Student: The target is the anti-sigma factor antagonist from Leptospiraceae.

Target sequence: MEIKTKKIGKHTLVHLNGRLDITHSDEVEAKLADDVQNGDGDIIINLELISYISSSGIRIFVGMVRELDKQGRKLKLCCITPPVKKVFDVVELLDLFEVFETEQEAVNSLSK

Starting minibinder sequence: MSKEIEKAMERYAKKGREKLKEFVKPEDALNAYDYIDEVDLEFEEILKEKGISQEEINDLAVILLKEILRDRKVLRRIVENVKELIKEDN

Modelled complex:
């Protein structure tokens, strides 16, 4: 799993590459833990290069929404691939997230 | 899908469905997904041992997930519990 992060002002843009199974979902959660706990901006997850998500991937995104909401921060998802969307559809949790078709749309939604 | 894989899927789907009935409170909602991952991992290991491609494994995992969550009342309860869990912390 490749995880790249970039700051856009106070906000964080995350690019993930690979599969969000149990092992890699724990890795993503660990990598982002400091920003989730101590950051001050929204977090955008670009899923363009994610070929599969397990319920572990769903769980960590739910956990991030939960923690960021306490802080008045948002988790934003963009570029959901068809295989990933199938999983979100089965678990019926997609409406929990702010979802954008493109990264630019997600970036444009960031508050100043 | 071979008969052997089909029987394995039925076995793991039933295991998941029975266990999910135990997750009834909002605090249990995320544990449901952790348990589904354990079931998925066991099923995927069988498929890997048979030399099945990762792409096909992914497709079969989605089918297994649908079968685990086929009871609409159980699925709806889990979804509502997740939303309540987030709401309770805010």
């Amino acid at each position: 799993m490749e995880i790249k992060t970039k700051k856009i002002g106070k906000h964080t843009l995350v690019h993930l590459n690979g599969r969000l199974d149990i092992t890699h979902s724990d890795e993503v959660e660990a990598k982002l833990a400091d920003d989730v706990q101590n950051g001050d901006g929204d977090i955008i997850i670009n899923l363009e290069l994610i070929s599969y998500i397990s319920s572990s991937g769903i769980r960590i995104f739910v956990g991030m929404v939960r923690e960021l909401d306490k802080q008045g921060r948002k988790l934003k998802l963009c570029c959901i691939t068809p295989p990933v969307k199938k999983v979100f559809d089965v678990v019926e949790l997609l409406d929990l997230f702010e979802v954008f078709e493109t990264e630019q749309e997600a970036v444009n939604s960031l508050s100043k | 899908m071979s008969k052997e894989i089909e029987k394995a899927m039925e076995r793991y789907a039933k295991k998941g469905r029975e266990k999910l009935k135990e997750f009834v409170k909002p605090e249990d909602a995320l544990n449901a997904y952790d348990y589904i991952d354990e079931v998925d991992l066991e099923f995927e290991e069988i498929l890997k041992e048979k030399g099945i491609s990762q792409e096909e494994i992914n497709d079969l995992a989605v089918i297994l997930l649908k079968e685990i969550l086929r009871d609409r009342k159980v699925l709806r309860r889990i979804v509502e519990n997740v939303k309540e869990l987030i709401k309770e912390d805010n």

Tutor: All structures and outcomes here are computed, not measured, with each effect inferred by comparing predicted interfaces.

Student: Round 1 is Asp34Arg/Glu44Asp. In the binder's second helix, Asp34 and Glu44 form salt bridges with target Arg59 and Arg19, respectively. Is the variant predicted to outperform the starting design?

Tutor: No, they perform alike, so the starting design remains the parent sequence. Arg34 puts a positive charge beside target Arg59, and the shorter Asp44 makes no steady contact. Both bridges go at little apparent cost, suggesting that neither is essential.

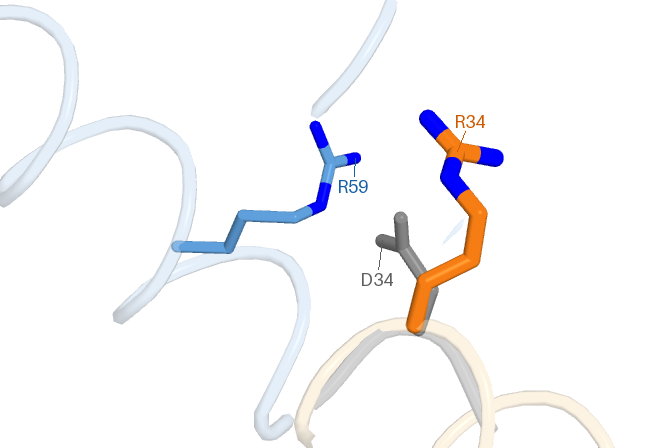
Asp34Arg beside target Arg59, with the old side chain gray, the new one orange and target residues blue. The close-ups each come from a single predicted structure, whose polar contacts are dashed; the description keeps to bonds found in a majority of the models.

Student: Round 2 is Ala61Thr/Leu65Ile, in the third helix. Ala61 rests against target Tyr52, and Leu65 against target Val90. Is predicted binding preserved?

Tutor: No, it's reduced. Thr61 only grazes Tyr52, while Ile65 still meets Val90. Both new side chains branch close to the backbone, which helices tend to disfavor, but either could be responsible.

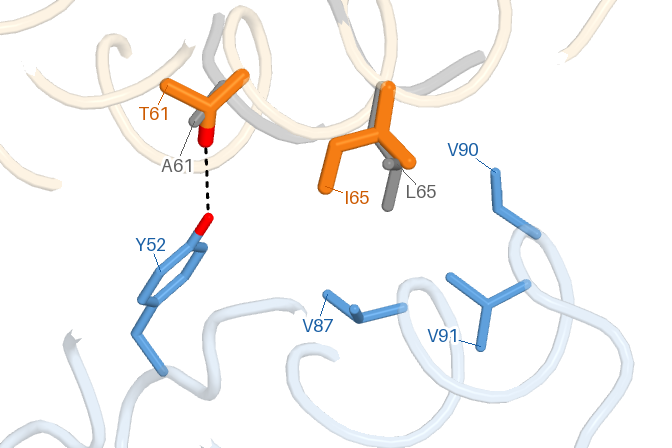
Ala61Thr/Leu65Ile with target Tyr52, Val87, Val90 and Val91.

Student: Round 3 is Asp37Arg/Ile86Asp. Asp37 touches target Ile22 and hydrogen-bonds to target Ser54, Ser55 and Ser56. Ile86, in the fourth helix, lies against target Arg66 and Leu96. Does this make the modelled association less stable?

Tutor: Yes, far less stable. Arg37 keeps only a contact with Ser56, and Asp86 gives up its packing and sits near the like charge of target Asp69. A long arginine may not fit against the serines, and an acid probably suits the Leu96 patch poorly.

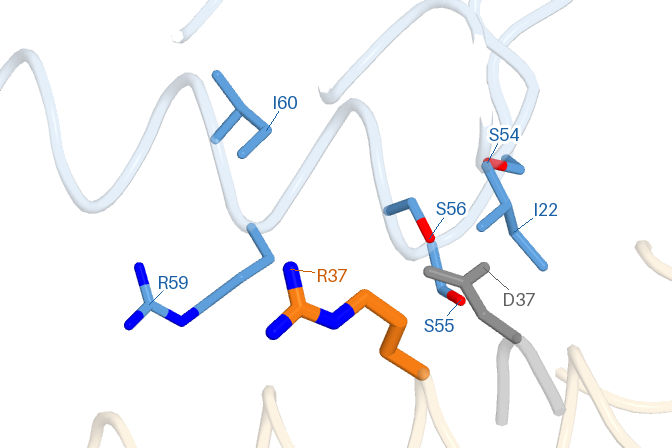
Asp37Arg with target Ile22, Ser54, Ser55, Ser56 and Arg59.

Student: Round 4 is Tyr33Leu/Leu69Met. Tyr33 contacts target Ser55, Val91 and Leu93, with a backbone hydrogen bond to Ser55, and Leu69 touches Val91. Would this make the binder better?

Tutor: Probably not; it looks worse in the prediction. Leu33 contacts target Arg59 instead, and Met69 shifts to target Val90. Both positions let go of Val91, and although binder Leu65 now reaches it, that hydrophobic patch may be less well covered.

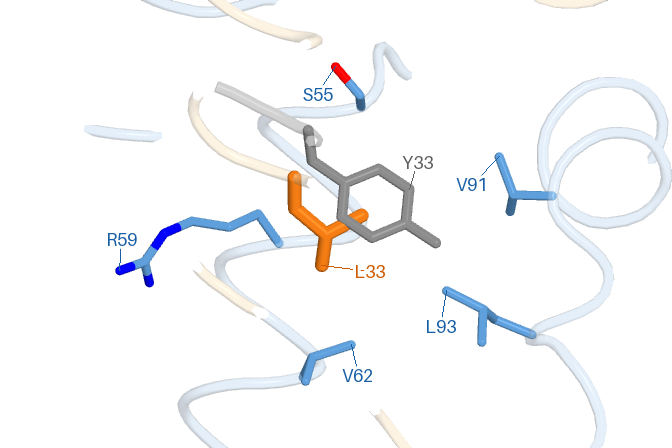
Tyr33Leu with target Ser55, Arg59, Val91 and Leu93.

Student: Round 5 is Tyr33His/Asp89Phe. Tyr33 has those same contacts, and Asp89, ending the fourth helix, forms salt bridges with target Arg66 and Lys70. Does the variant retain less predicted affinity than the parent sequence?

Tutor: Yes, it retains less. His33 hydrogen-bonds to target Ser55 and touches Arg59, but leaves Val91 and Leu93. Phe89 lies against both basic residues without pairing with their charges. Either loss could contribute.

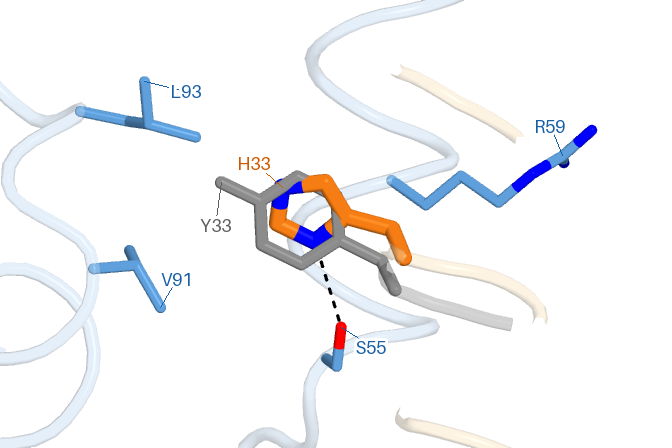
Tyr33His with target Ser55, Arg59, Val91 and Leu93.

Student: Round 6 is Asn58Ser/Ile86Phe. Asn58, in the third helix, hydrogen-bonds to target Arg19 and touches target Tyr52, while Ile86 meets target Arg66 and Leu96. Is this variant predicted to outperform the parent sequence?

Tutor: No, it underperforms badly. Ser58 keeps both interactions, and Phe86 even adds target Val62 and Val65. However, binder Val82 loses target Val62, and the bridges to target Arg19 and Lys70 disappear. The ring may be displacing its neighbors, though it isn't tested alone.

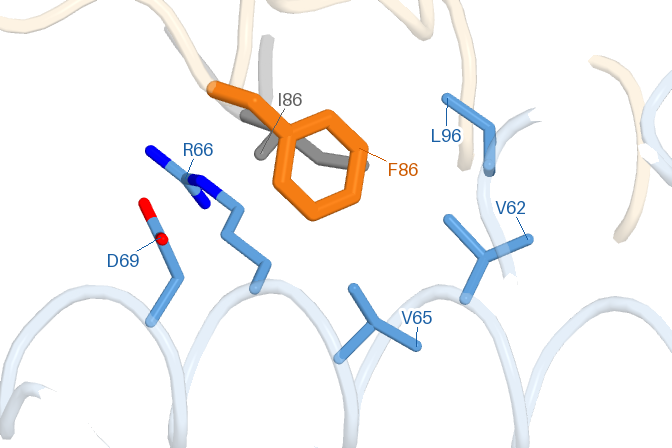
Ile86Phe with target Val62, Val65, Arg66 and Leu96.

Student: Round 7 is Glu38Leu/Val79Phe. Glu38 has no steady target contact, and Val79, in the fourth helix, sits against target Glu92 and Leu93. Is binding preserved in the model?

Tutor: No, it's greatly reduced. Leu38 just brushes target Ile22, and Phe79 keeps only Leu93. Nearby, binder Val82 loses Leu93 and binder Lys83 loses its bridge to target Asp95, so the ring plausibly crowds this helix.

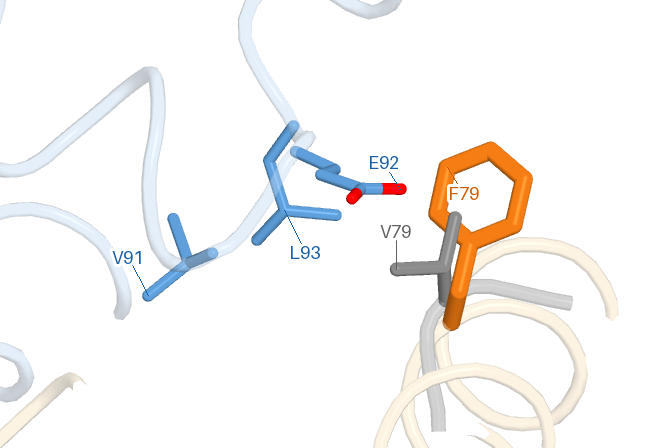
Val79Phe with target Val91, Glu92 and Leu93.

Student: Round 8 is Leu30Gln/Tyr33Lys. Leu30, in the second helix, contacts target Arg59 and Val62, while Tyr33 covers target Ser55, Val91 and Leu93. Does the predicted association become less stable?

Tutor: Yes, much less. The binder's placement is too uncertain to describe new contacts. Putting polar and charged side chains against a largely hydrophobic surface is a plausible cause.

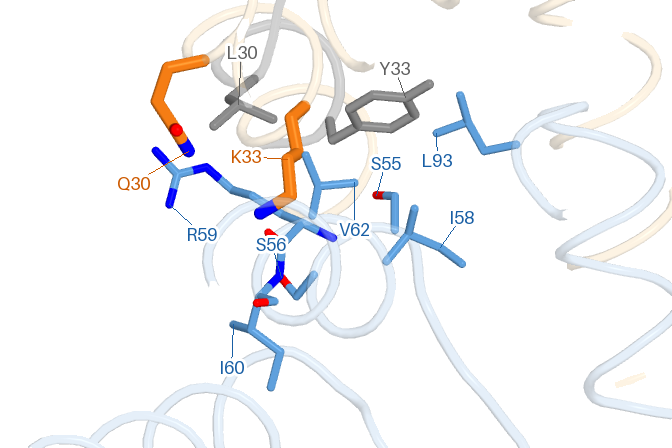
Leu30Gln/Tyr33Lys laid onto the parent sequence's pose, with target Ser55, Arg59, Val62 and Leu93.

Student: Round 9 is Leu65Ile/Leu85Ser. Leu65 touches target Val90, and Leu85, in the fourth helix, lies along target Arg66. Would this improve the binder?

Tutor: Probably not; predicted binding looks worse. Ile65 keeps Val90, Ser85 hardly reaches Arg66, and the second helix loses some contacts with target Ile22 and Ser55. Both variants with Ile65 fare worse, which casts suspicion on it, but each carries another substitution.

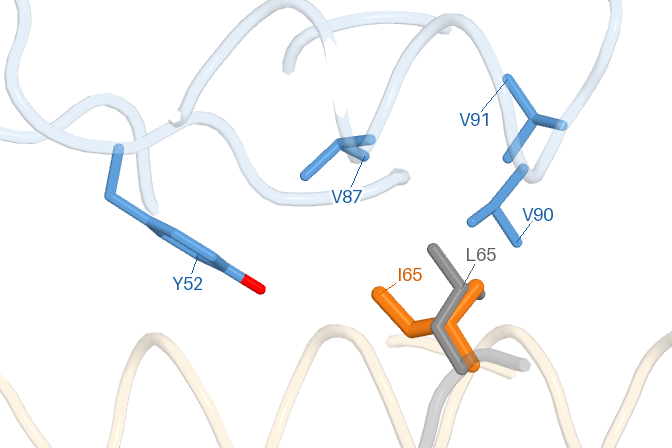
Leu65Ile with target Tyr52, Val87, Val90 and Val91.

Student: Round 10 is Asp37Ala alone. Asp37 touches target Ile22 and hydrogen-bonds to target Ser54, Ser55 and Ser56. Does the variant retain less predicted affinity?

Tutor: No, it holds more, and becomes the parent sequence. Ala37 fits against Ile22 and Ser56, and its backbone hydrogen-bonds to Ser55. Burying a carboxylate means stripping away its water, and Asp37's hydrogen bonds may not have repaid that cost. A small, uncharged side chain avoids it.

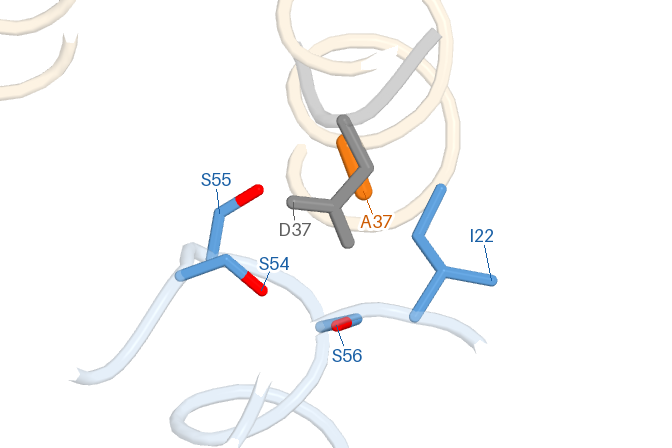
Asp37Ala with target Ile22, Ser54, Ser55 and Ser56.

Student: Round 11 is Tyr33Leu/Leu65Tyr. Tyr33 now contacts target Ser55, Arg59, Val91 and Leu93, and Leu65 touches only target Val90. Is the variant predicted to outperform the parent sequence?

Tutor: Yes, it outperforms, and both substitutions are carried forward with Ala37. Leu33 keeps all of those partners except Val91. Tyr65 spreads across target Ser54, Ser55, Val87, Val90 and Val91, and hydrogen-bonds to Ser55. Elsewhere, binder Asp40 gains a hydrogen bond to target Tyr52, and binder Ile86 trades target Arg66 for Val62.

Tyr65 may fill space that Leu33 vacates, which would explain why Leu33 fares differently than in round 4. Position 37 also differs, though, and neither substitution is isolated.

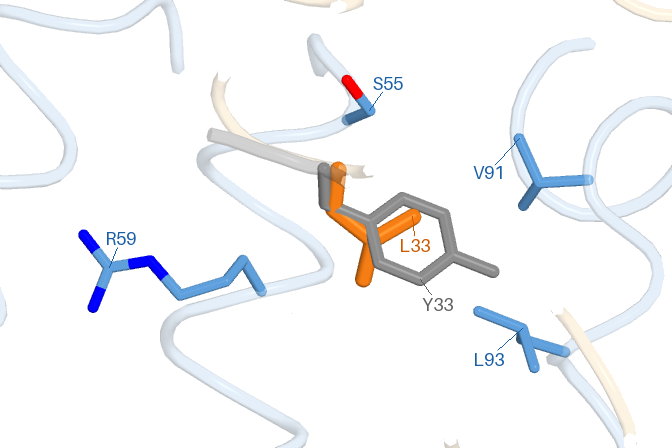
Tyr33Leu with target Ser55, Arg59, Val91 and Leu93.

Student: Round 12 is Leu30Tyr/Ile86Val. Leu30 meets target Arg59 and Val62, and Ile86 meets target Val62 and Leu96. Is predicted binding preserved?

Tutor: Yes, essentially preserved, so the parent sequence stays. Tyr30 keeps both partners and adds target Gly63, while Val86 only skims the target helix around Val62 and Arg66. Both changes may be mild, or they may offset each other.

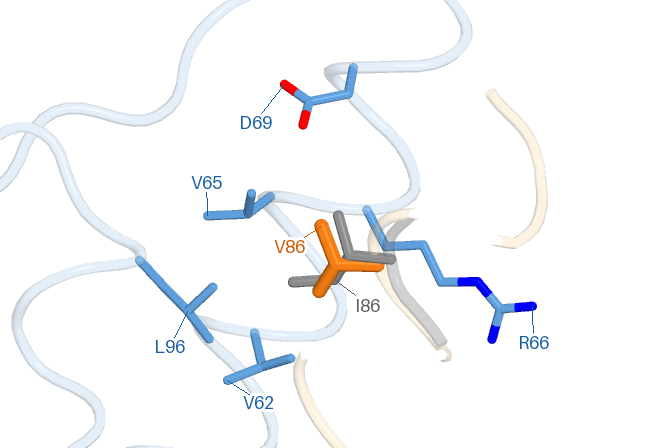
Ile86Val with target Val62, Val65, Arg66, Asp69 and Leu96.

Student: Round 13 is Leu85Tyr/Ile86Val. Leu85 lies along target Arg66, and Ile86 touches target Val62 and Leu96. Does this make the modelled association less stable?

Tutor: No, stability is about the same, and neither is kept. Tyr85 hydrogen-bonds to Arg66 and reaches Val62, while Val86 holds Leu96. The added bonding brings no evident gain, perhaps because water competes for that arginine.

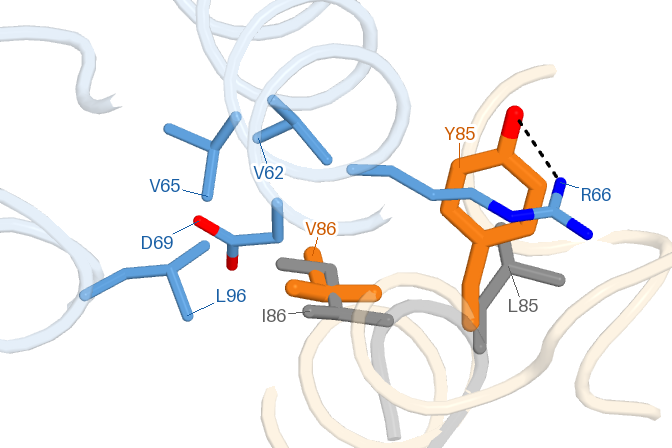
Leu85Tyr/Ile86Val with target Val62, Val65, Arg66 and Leu96.

Student: Round 14 is Ile86Val alone, shortening the side chain that touches target Val62 and Leu96. Would that make the binder better?

Tutor: Probably not; predicted binding looks unchanged, and Ile86 stays. Val86 makes only glancing contacts with target Val62, Val65, Arg66 and Asp69. A slightly smaller aliphatic residue seems tolerated, so it is unlikely to be masking a large gain in rounds 12 and 13.

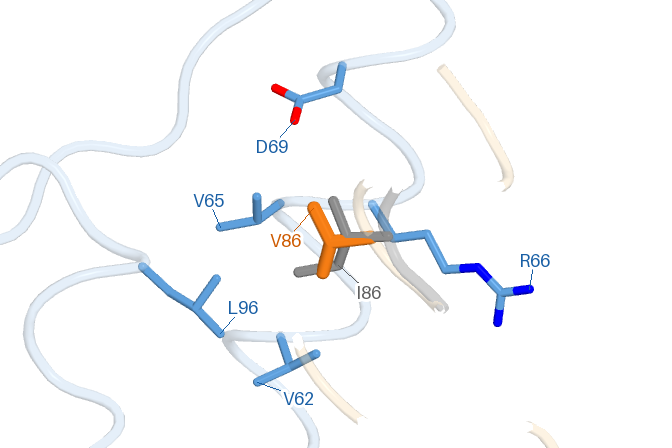
Ile86Val with target Val62, Val65, Arg66, Asp69 and Leu96.

Student: Round 15 is Asp40Glu. Asp40, in the second helix, hydrogen-bonds to target Tyr52. Does the variant retain less predicted affinity?

Tutor: No, it retains about the same, and Asp40 stays. Glu40 keeps the hydrogen bond and also leans on the tyrosine. Either acid apparently reaches this loop residue well enough.

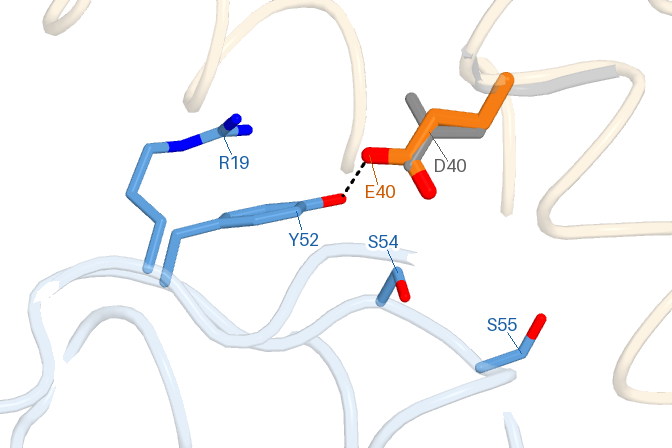
Asp40Glu with target Arg19, Tyr52, Ser54 and Ser55.

Student: Round 16 is Ala37Ser. Ala37 touches target Ile22 and Ser56, with a backbone hydrogen bond to target Ser55. Is the variant predicted to outperform the parent sequence?

Tutor: No, they perform alike, and Ala37 stays. Ser37 restores hydrogen bonds across target Ser54, Ser55 and Ser56, while binder Leu41 loses Ile22. This suggests that being small and uncharged matters more here than hydrogen bonding.

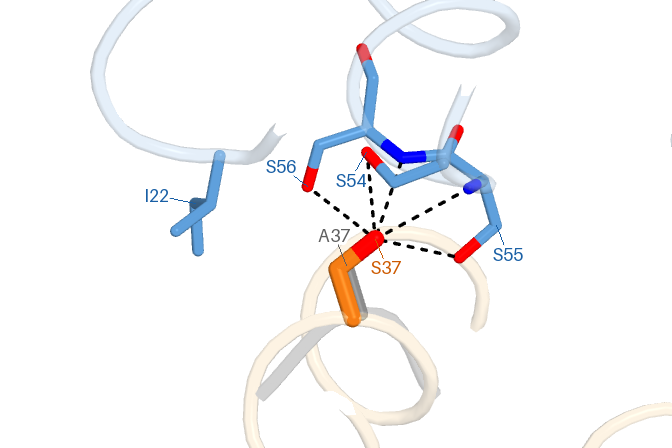
Ala37Ser with target Ile22, Ser54, Ser55 and Ser56.

Student: Round 17 is Leu85Ile/Asp89Asn. Leu85 contacts target Arg66, and Asp89 touches target Arg66 and Lys70, now forming a salt bridge only with Arg66. Is binding preserved in the model?

Tutor: Yes, essentially preserved, so neither is adopted. Ile85 scarcely meets Arg66, and Asn89 touches both residues without the bridge. This charge pair at the helix end probably contributes little.

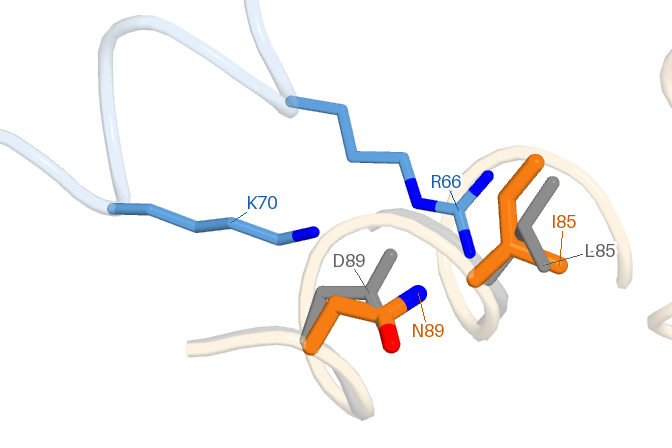
Leu85Ile/Asp89Asn with target Arg66 and Lys70.

Student: Round 18 is Leu30Tyr alone, replacing the leucine against target Arg59 and Val62. Does the predicted association become less stable?

Tutor: No, stability is about the same, and Leu30 stays. Tyr30 keeps both partners, while binder Asp34 loses its packing against Arg59. There seems to be room for a ring, but no benefit from it.

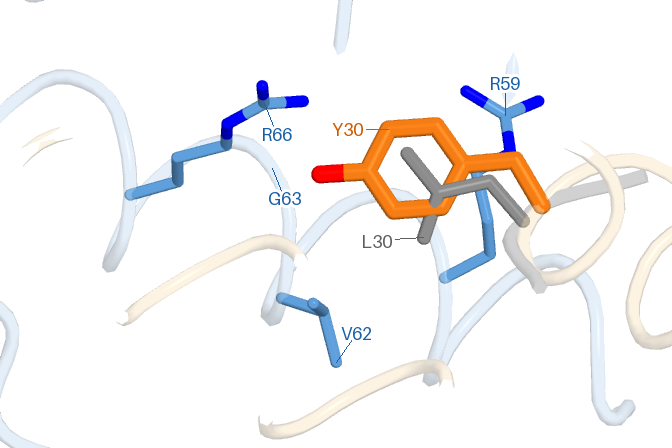
Leu30Tyr with target Arg59, Val62, Gly63 and Arg66.

Student: Which design is best overall?

Tutor: The round 11 design, which carries Tyr33Leu/Asp37Ala/Leu65Tyr. It is predicted to bind better than the starting design, with a confidently modelled interface.

Final sequence: MSKEIEKAMERYAKKGREKLKEFVKPEDALNALDYIAEVDLEFEEILKEKGISQEEINDLAVILYKEILRDRKVLRRIVENVKELIKEDN

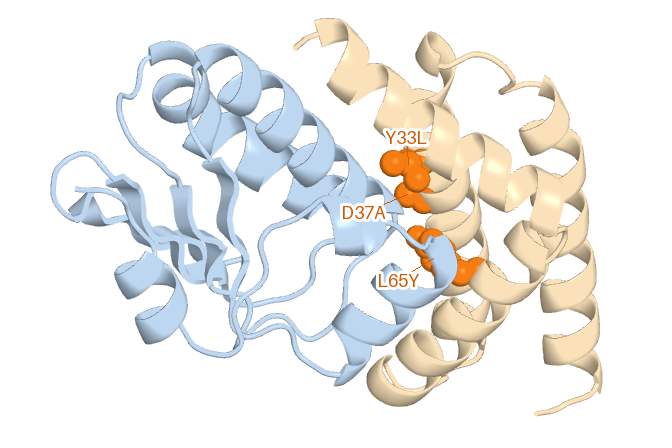
The final complex, with the target pale blue, the binder pale orange and side chains that differ from the start shown as orange spheres.

Student: What does this target want from a binder?

Tutor: The predictions favor close, uncharged packing around the target's Ser54 to Ser56 stretch and its hydrophobic patch of Val87, Val90, Val91 and Leu93. Binder position 37 does best small and neutral, as alanine or serine. Tyr65, paired with Leu33, covers the patch and hydrogen-bonds to target Ser55.

Around that center, they favor leucine or tyrosine at binder position 30 against target Arg59 and Val62, and isoleucine or valine at 86 near target Leu96. Binder Leu69, Leu75, Val79 and Val82 complete the hydrophobic face, and either acid serves at 40 beside target Tyr52. The salt bridges from binder positions 34, 44 and 89 look dispensable.

They argue against charge at binder position 37 and, less firmly because these come from paired substitutions, against polar residues at 30 and 33, isoleucine at 65, phenylalanine at 79 or 86, and an acid at 86. Added contacts alone are a poor guide to predicted binding; how well a side chain fits among its neighbors appears to matter more.